The target was a bacterial HNH endonuclease.

Target sequence: MSNFDNQQVKRVSEFVQKYMRDNKIDKMSADECAEILASNGILSNTVGPKPGFNFRQMLRDGRDGIIDLVDGAYQVRPKAKWIIFNNPNKKTSP

Starting nanobody, numbered sequentially along the chain: QVQLQESGGGLVQAGGSLRLSCAKSGRTFSLNNMGWFRQAPGKEREFVAAIRWDDGSANYADSVKGRFTILRDKGMNTAYLQMNSLEPEDTAVYYCAAVVADPERRRLRRFWGQGTQVTVSS

A model of the two together, with the target as the first chain:
């Protein structure tokens, strides 16, 4: 079972996507995301043996089908580095 | 397009067994896992079980551990959910789900089946 629920995943996804959109960032590492989420009180970054563990556990639980996926999360294969991409190309305003 | 074909639902008496199947077809994106969620009337959809496609390791909801077993056949791109010792509280629509890595869209994506009814009578 997951220590996360889908409401948390939704909050995380919305925050990270807005952050990248507002700052014109194409992609972020899992460690970078974990840091901004903690700095903004969205998801703690002190859980587990090292920084980034908590956010990566949310990513893994989504990949493993237990909870919803974090928007934009990509891992080319198991054990590869996680990258969170800005959502492609829905231009709703200039 | 990824498509999930579900089968195996139906009506069974309490204590009985059913086996659900879910076969993936369409685009050949790397499959990360397959699994099931369920939704009873008036309740939120809940996780039941999932199996990793690479190593076959499984995850189960606490409410089904020891009664349900998820298995995969990599050659057939098919997952199976063996449901034993069924109880009336297992009554729900069961939805197959799959997560794939889509390198063209640079994201993980989840796909859903249309669902199959499982009804457990007293």
């Amino acid at each position: 079972m997951s220590n996360f629920d889908n409401q948390q995943v939704k909050r995380v996804s919305e925050f990270v996507q807005k952050y990248m959109r507002d700052n014109k960032i194409d992609k972020m590492s899992a460690d970078e995301c974990a840091e901004i989420l903690a700095s903004n009180g969205i998801l703690s970054n002190t859980v587990g043996p090292k920084p980034g563990f908590n956010f990566r556990q949310m990513l893994r639980d989504g990949r493993d089908g237990i909870i919803d996926l974090v928007d934009g999360a990509y891992q080319v294969r198991p054990k590869a580095k996680w990258i969170i991409f800005n959502n492609p190309n829905k231009k709703t305003s200039p | 397009q990824v498509q999930l074909q579900e089968s195996g639902g139906g009506l069974v008496q309490a204590g009985g067994s059913l086996r659900l199947s879910c076969a993936k077809s369409g685009r050949t994106f790397s499959l990360n896992n397959m699994g099931w969620f369920r939704q009873a009337p008036g309740k939120e959809r809940e996780f039941v079980a999932a199996i990793r496609w690479d190593d076959g390791s499984a995850n189960y909801a606490d409410s089904v551990k020891g009664r349900f077993t998820i298995l995969r056949d990599k050659g057939m791109n098919t997952a199976y959910l063996q449901m034993n010792s069924l109880e009336p509280e297992d009554t729900a629509v069961y939805y197959c789900a799959a997560v794939v890595a889509d390198p063209e869209r640079r994201r993980l994506r989840r796909f859903w089946g249309q669902g199959t009814q499982v009804t457990v009578s007293s």

Every structure here, and every verdict on whether a change helped, hurt or preserved binding, came from computation rather than measurement.

## Step 1: R106F

We begin in the binder's CDR3, where R106 lay against target F85. With R106F, predicted affinity fell sharply. The phenylalanine reached both Y74 and F85 on the target, but stacking rings evidently did not suffice. Arginine's charge or flexibility may have mattered more.

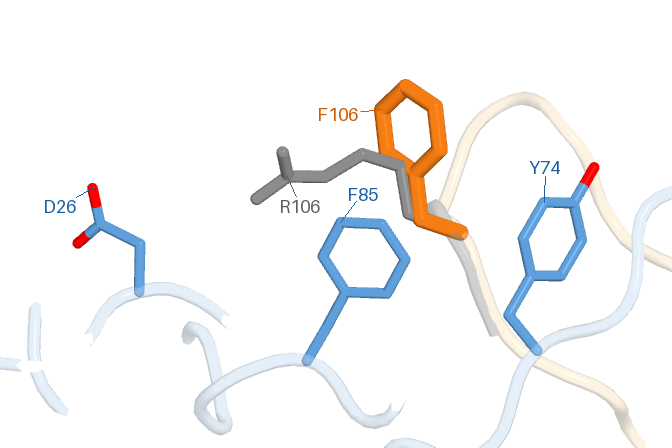
R106F near target D26, Y74 and F85, with the old side chain gray, the new one orange and target residues blue. In every panel, a dashed line is a polar contact in that particular model; only those that persist from model to model count as bonds in the text.

## Step 2: N33D, R52K, R107K

Binder N33, in CDR1, hydrogen-bonded to the backbone of target R63 and touched D64. R52, in CDR2, formed a salt bridge with that same aspartate, while R107, in CDR3, only grazed the area around target Y74. After N33D, R52K and R107K, the modelled interaction was much weaker. The hydrogen bond and salt bridge were gone, and D33 put a negative charge beside target D64. Repulsion was plausible, though no single change could be blamed.

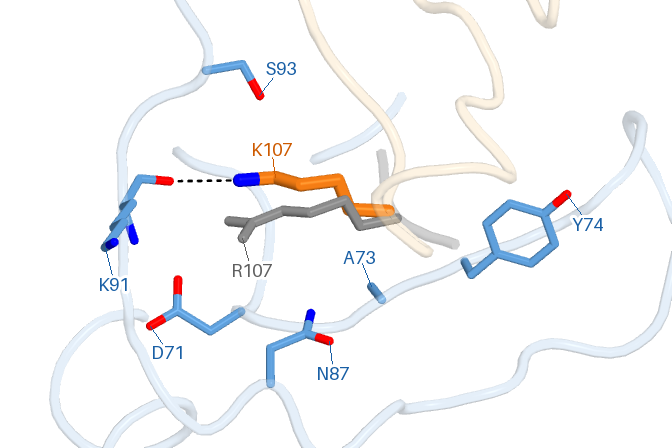
R107K near target D71, A73, Y74 and N87.

## Step 3: R109I

R109 in CDR3 merely brushed target L69. The R109I variant was predicted to bind far more weakly. Isoleucine just grazed target S93, and elsewhere binder N33 lost its bond to the target's R63 backbone. The contacts at 109 itself did not explain the drop.

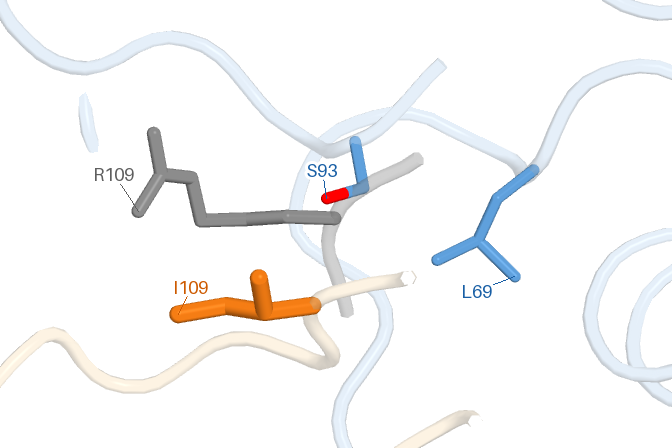
R109I with target L69 and S93.

## Step 4: V99I

V99I added one carbon to a CDR3 residue resting against target L69. Predicted affinity dropped steeply. Isoleucine also reached target R63, but binder N33 and R110 lost hydrogen bonds to the backbones of target R63 and G65, respectively. The extra bulk may have nudged the partners out of alignment.

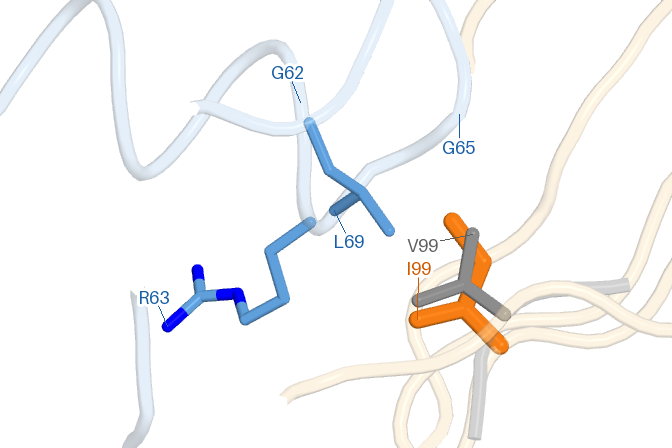
V99I among target G62, R63, G65 and L69.

## Step 5: D54N, N59D, P103Y

In CDR2, D54 skimmed target P78 and N59 leaned on target I66. In CDR3, P103 had only slight contact with target Y74. With D54N, N59D and P103Y, the modelled interaction got stronger, and this design became the current lead. All three positions kept their partners, while binder R52 no longer sat close to the like-charged target R63. That relief might have helped, but the credit could not be divided.

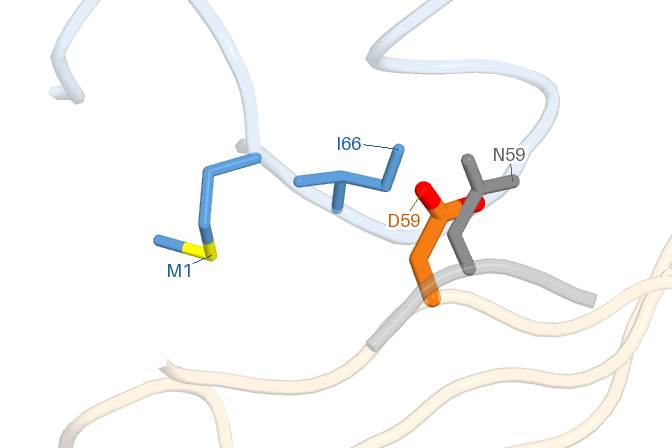
N59D beside target M1 and I66.

## Step 6: R107I

In the current lead, binder R107 lay against target G72 and F85 and hydrogen-bonded to the backbone of N86. R107I made the modelled interaction far weaker. Isoleucine only skimmed target A73, Y74 and N87, probably because it lacked both arginine's reach and its hydrogen-bond donors.

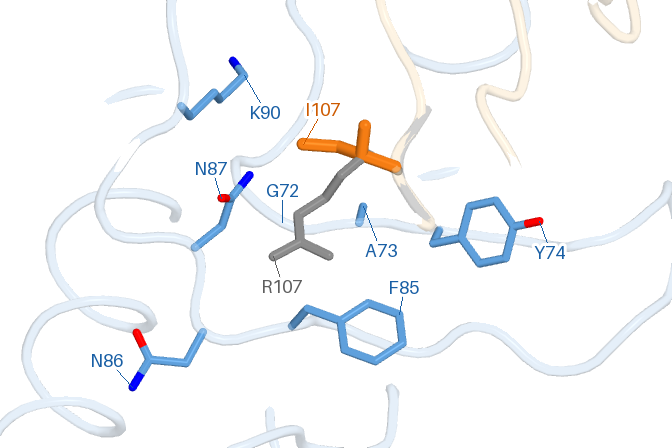
R107I near target G72, F85, N86 and N87.

## Step 7: R106F, R107I, R109M

Here three CDR3 arginines were replaced through R106F, R107I and R109M. The first now touched target Y74 and F85, the second held target G72, F85 and N86, and the third grazed target L69. Predicted affinity fell heavily, and the binder could not be placed reliably. The first two changes had each hurt alone, so methionine's part was unclear.

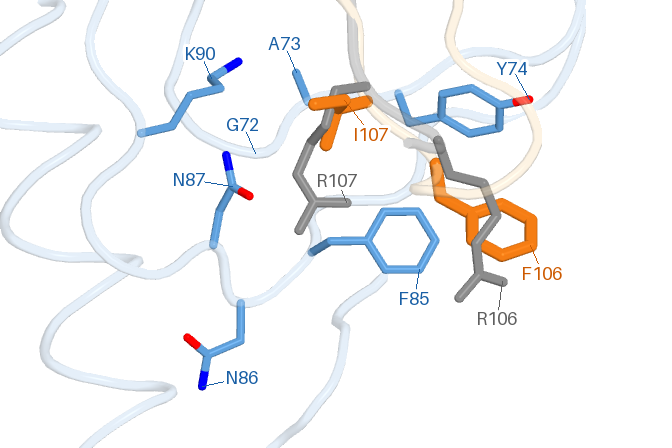
R107I and R106F near target Y74, F85 and N86.

## Step 8: A101P

A101 in CDR3 sat at the fringe of target Y74, Q75 and V76. A101P was predicted to bind much more weakly. Proline settled against target Y74 and V76, but the binder shifted and its N33 lost hold of target R63 and D64. Proline's rigid backbone may have reshaped the loop.

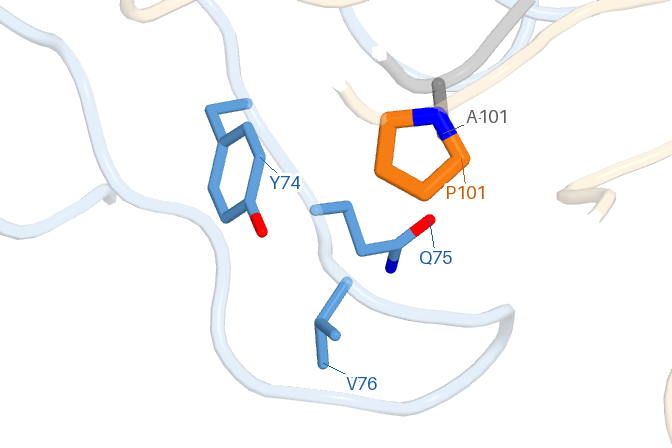
A101P alongside target Y74, Q75 and V76.

## Step 9: Y103P

Y103P restored the original proline where the binder's tyrosine lightly touched target Y74. Predicted affinity fell a long way, and no dependable binding arrangement emerged. The current lead therefore seemed to need its tyrosine, perhaps for loop shape, since so slight a contact explained little.

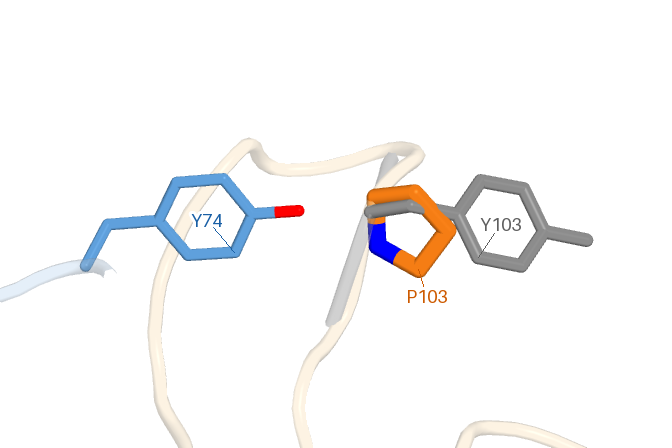
Y103P near target Y74, overlaid on the earlier design's pose.

## Step 10: N33S, D102I, R106W

This step combined N33S, at the binder's contact with target R63 and D64, with D102I and R106W. D102 had brushed target Y74, and R106 had rested on target Y74 and F85. The modelled interaction weakened greatly. Serine bonded to the backbones of target R63 and D64, and isoleucine found no stable partner. Tryptophan left F85 for target Y74, V76 and R77, while binder R107 lost its bond to target N86. A disturbed CDR3 was one possible cause.

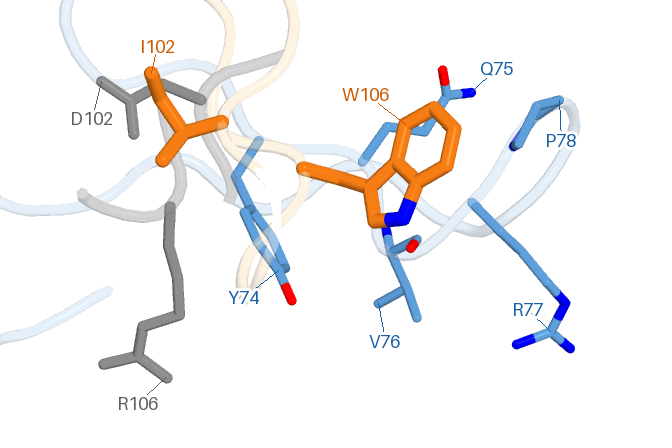
R106W and D102I near target Y74, V76 and R77, with the old binder overlaid on the new pose.

## Step 11: R106G

R106G removed the binder side chain lying against target Y74 and F85. The variant was predicted to bind far more weakly, with no trustworthy placement. Glycine presumably gave up that contact and loosened the loop. Neither a ring nor a gap had substituted for arginine.

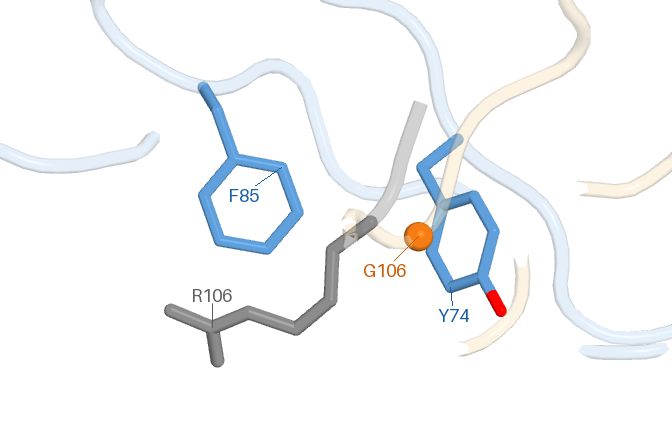
R106G near target Y74 and F85, overlaid on the earlier design's pose.

## Step 12: D59E

D59E lengthened the CDR2 side chain touching target I66. Predicted affinity stayed about level, and the current lead was kept. Glutamate maintained that contact and added a hydrogen bond to the backbone of target M1. A bond to a potentially mobile chain end may have been worth little.

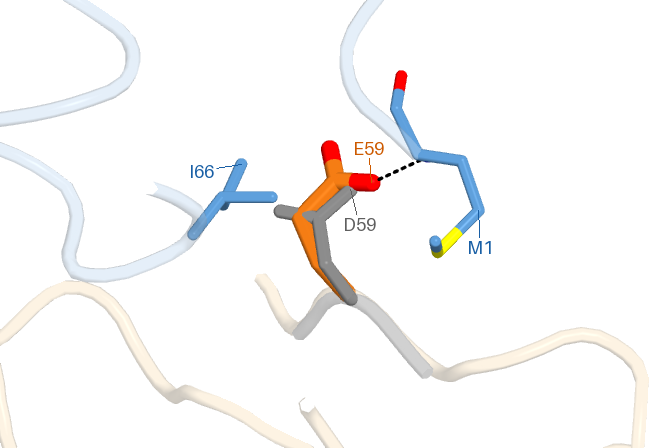
D59E beside target M1 and I66.

## Step 13: N33R, N54R, Y103V

Binder N33 engaged target R63 and D64, while N54 and Y103 grazed target P78 and Y74, respectively. N33R, N54R and Y103V together sent predicted affinity sharply down, leaving the binding arrangement uncertain. Arginine may have been too large for position 33, but the other changes could also have been responsible.

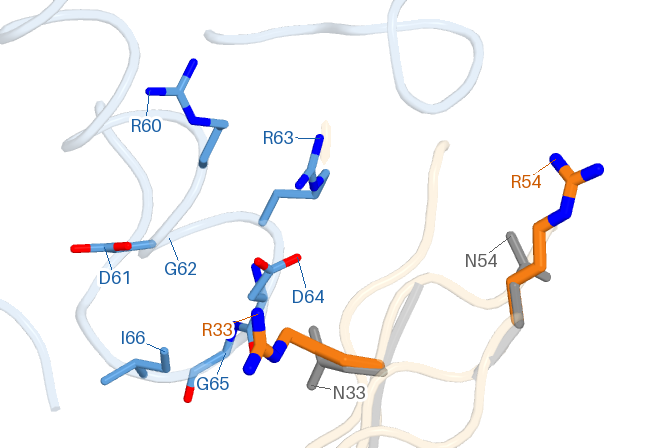
N33R and N54R with target R60 through I66, overlaid on the earlier design's pose.

## Step 14: N54L, V99W, R110K

Next came N54L, V99W and R110K. Binder N54 skimmed target P78, and V99 touched target R63 and L69. R110, in CDR3, formed a salt bridge with target D68 and bonded to the backbones of G65 and I67. The modelled interaction became far weaker, and no reliable complex was obtained. Tryptophan may have crowded a spot where even isoleucine had hurt, and lysine offered fewer hydrogen-bond donors, but these effects were not separated.

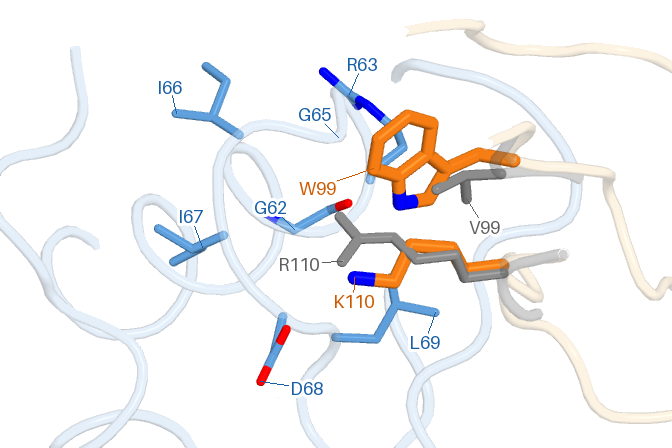
R110K and V99W near target R63, G65, D68 and L69, overlaid on the earlier design's pose.

## Step 15: N33S

Now N33S was tried alone, replacing the binder asparagine that bonded to target R63's backbone and touched D64. It was predicted to bind more tightly and became the current lead. Serine kept those contacts and added hydrogen bonds to the backbones of target D64 and G65. Its small hydroxyl side chain probably fitted this stretch more closely, which suggested that step 10's loss came from the accompanying changes.

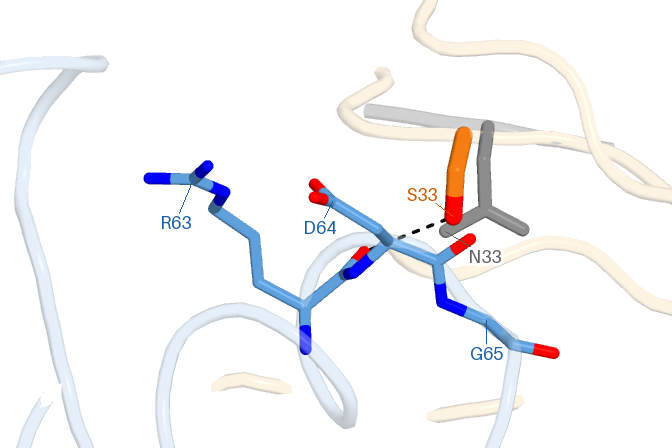
N33S against target R63, D64 and G65.

## Step 16: D59L

Binder D59 now bonded to the backbone of target M1 as well as touching I66. With D59L, the modelled interaction was essentially unchanged, so aspartate stayed. Leucine lay against target D64 and I66, while the M1 bond disappeared, as did binder S33's bond to target G65. Added packing may have offset those losses, and a negative charge seemed unnecessary here.

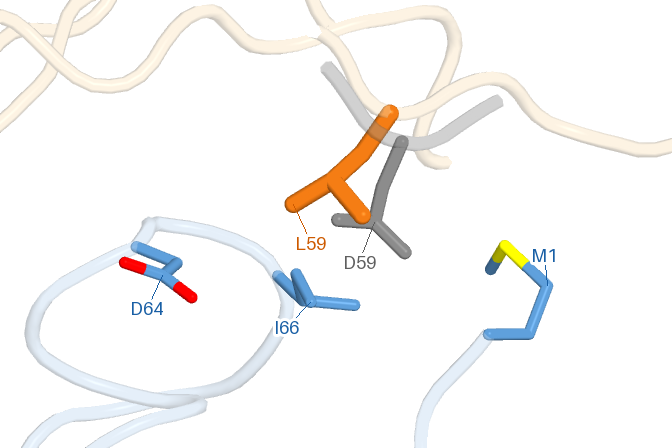
D59L near target M1, D64 and I66.

## Step 17: R52D

R52D reversed the charge of the binder residue paired with target D64. Predicted affinity plunged. The binder moved, D52 ended up against target P78, and binder R110 also lost its salt bridge with target D68. Trading attraction to D64 for repulsion was the likely trigger.

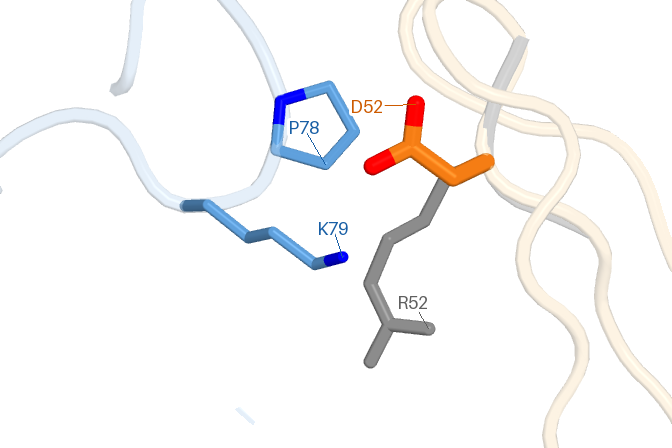
R52D near target P78 and K79, with the old binder overlaid on the new pose.

## What the predictions favored

The best design came from step 15 and carried N33S, D54N, N59D and P103Y. It was predicted to bind far more tightly than the starting nanobody, with a confidently modelled interface.

Final sequence: QVQLQESGGGLVQAGGSLRLSCAKSGRTFSLNSMGWFRQAPGKEREFVAAIRWNDGSADYADSVKGRFTILRDKGMNTAYLQMNSLEPEDTAVYYCAAVVADYERRRLRRFWGQGTQVTVSS

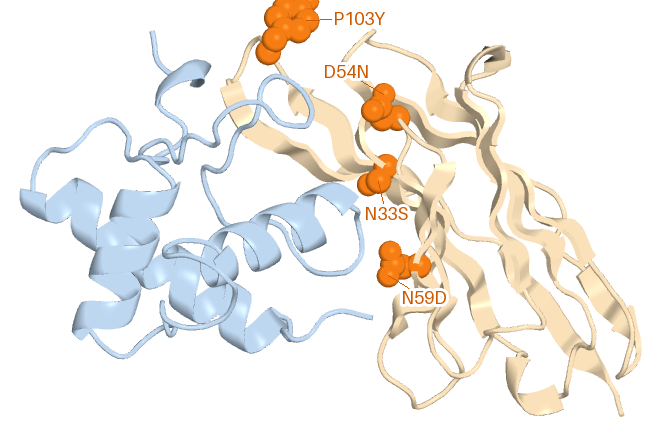
The final complex, with the target pale blue, the binder pale orange and side chains that differ from the start as orange spheres.

So what did this target want? Around its R63 to G65 stretch, the predictions favored a small, neutral hydrogen-bonding residue at binder position 33, with the compact V99 nearby. Its acidic D64 and D68 paired with binder R52 and R110, although R110 was never changed alone. Its Y74, F85 and N86 suited long, polar arginines at binder 106 and 107.

Binder L108, never varied, nestled among target R63, L69 and W82 and made a backbone hydrogen bond with A73. Framework F47, also untested, covered target M1 and I66. Binder position 59 accepted aspartate, glutamate or leucine, each touching target I66, while Y103 and R109 were best kept despite their slight contacts.

The predictions argued against negative charge facing target D64, and, in the binder, against extra bulk at 99, proline at 101 or 103, and swapping CDR3 arginines for hydrophobic residues or glycine.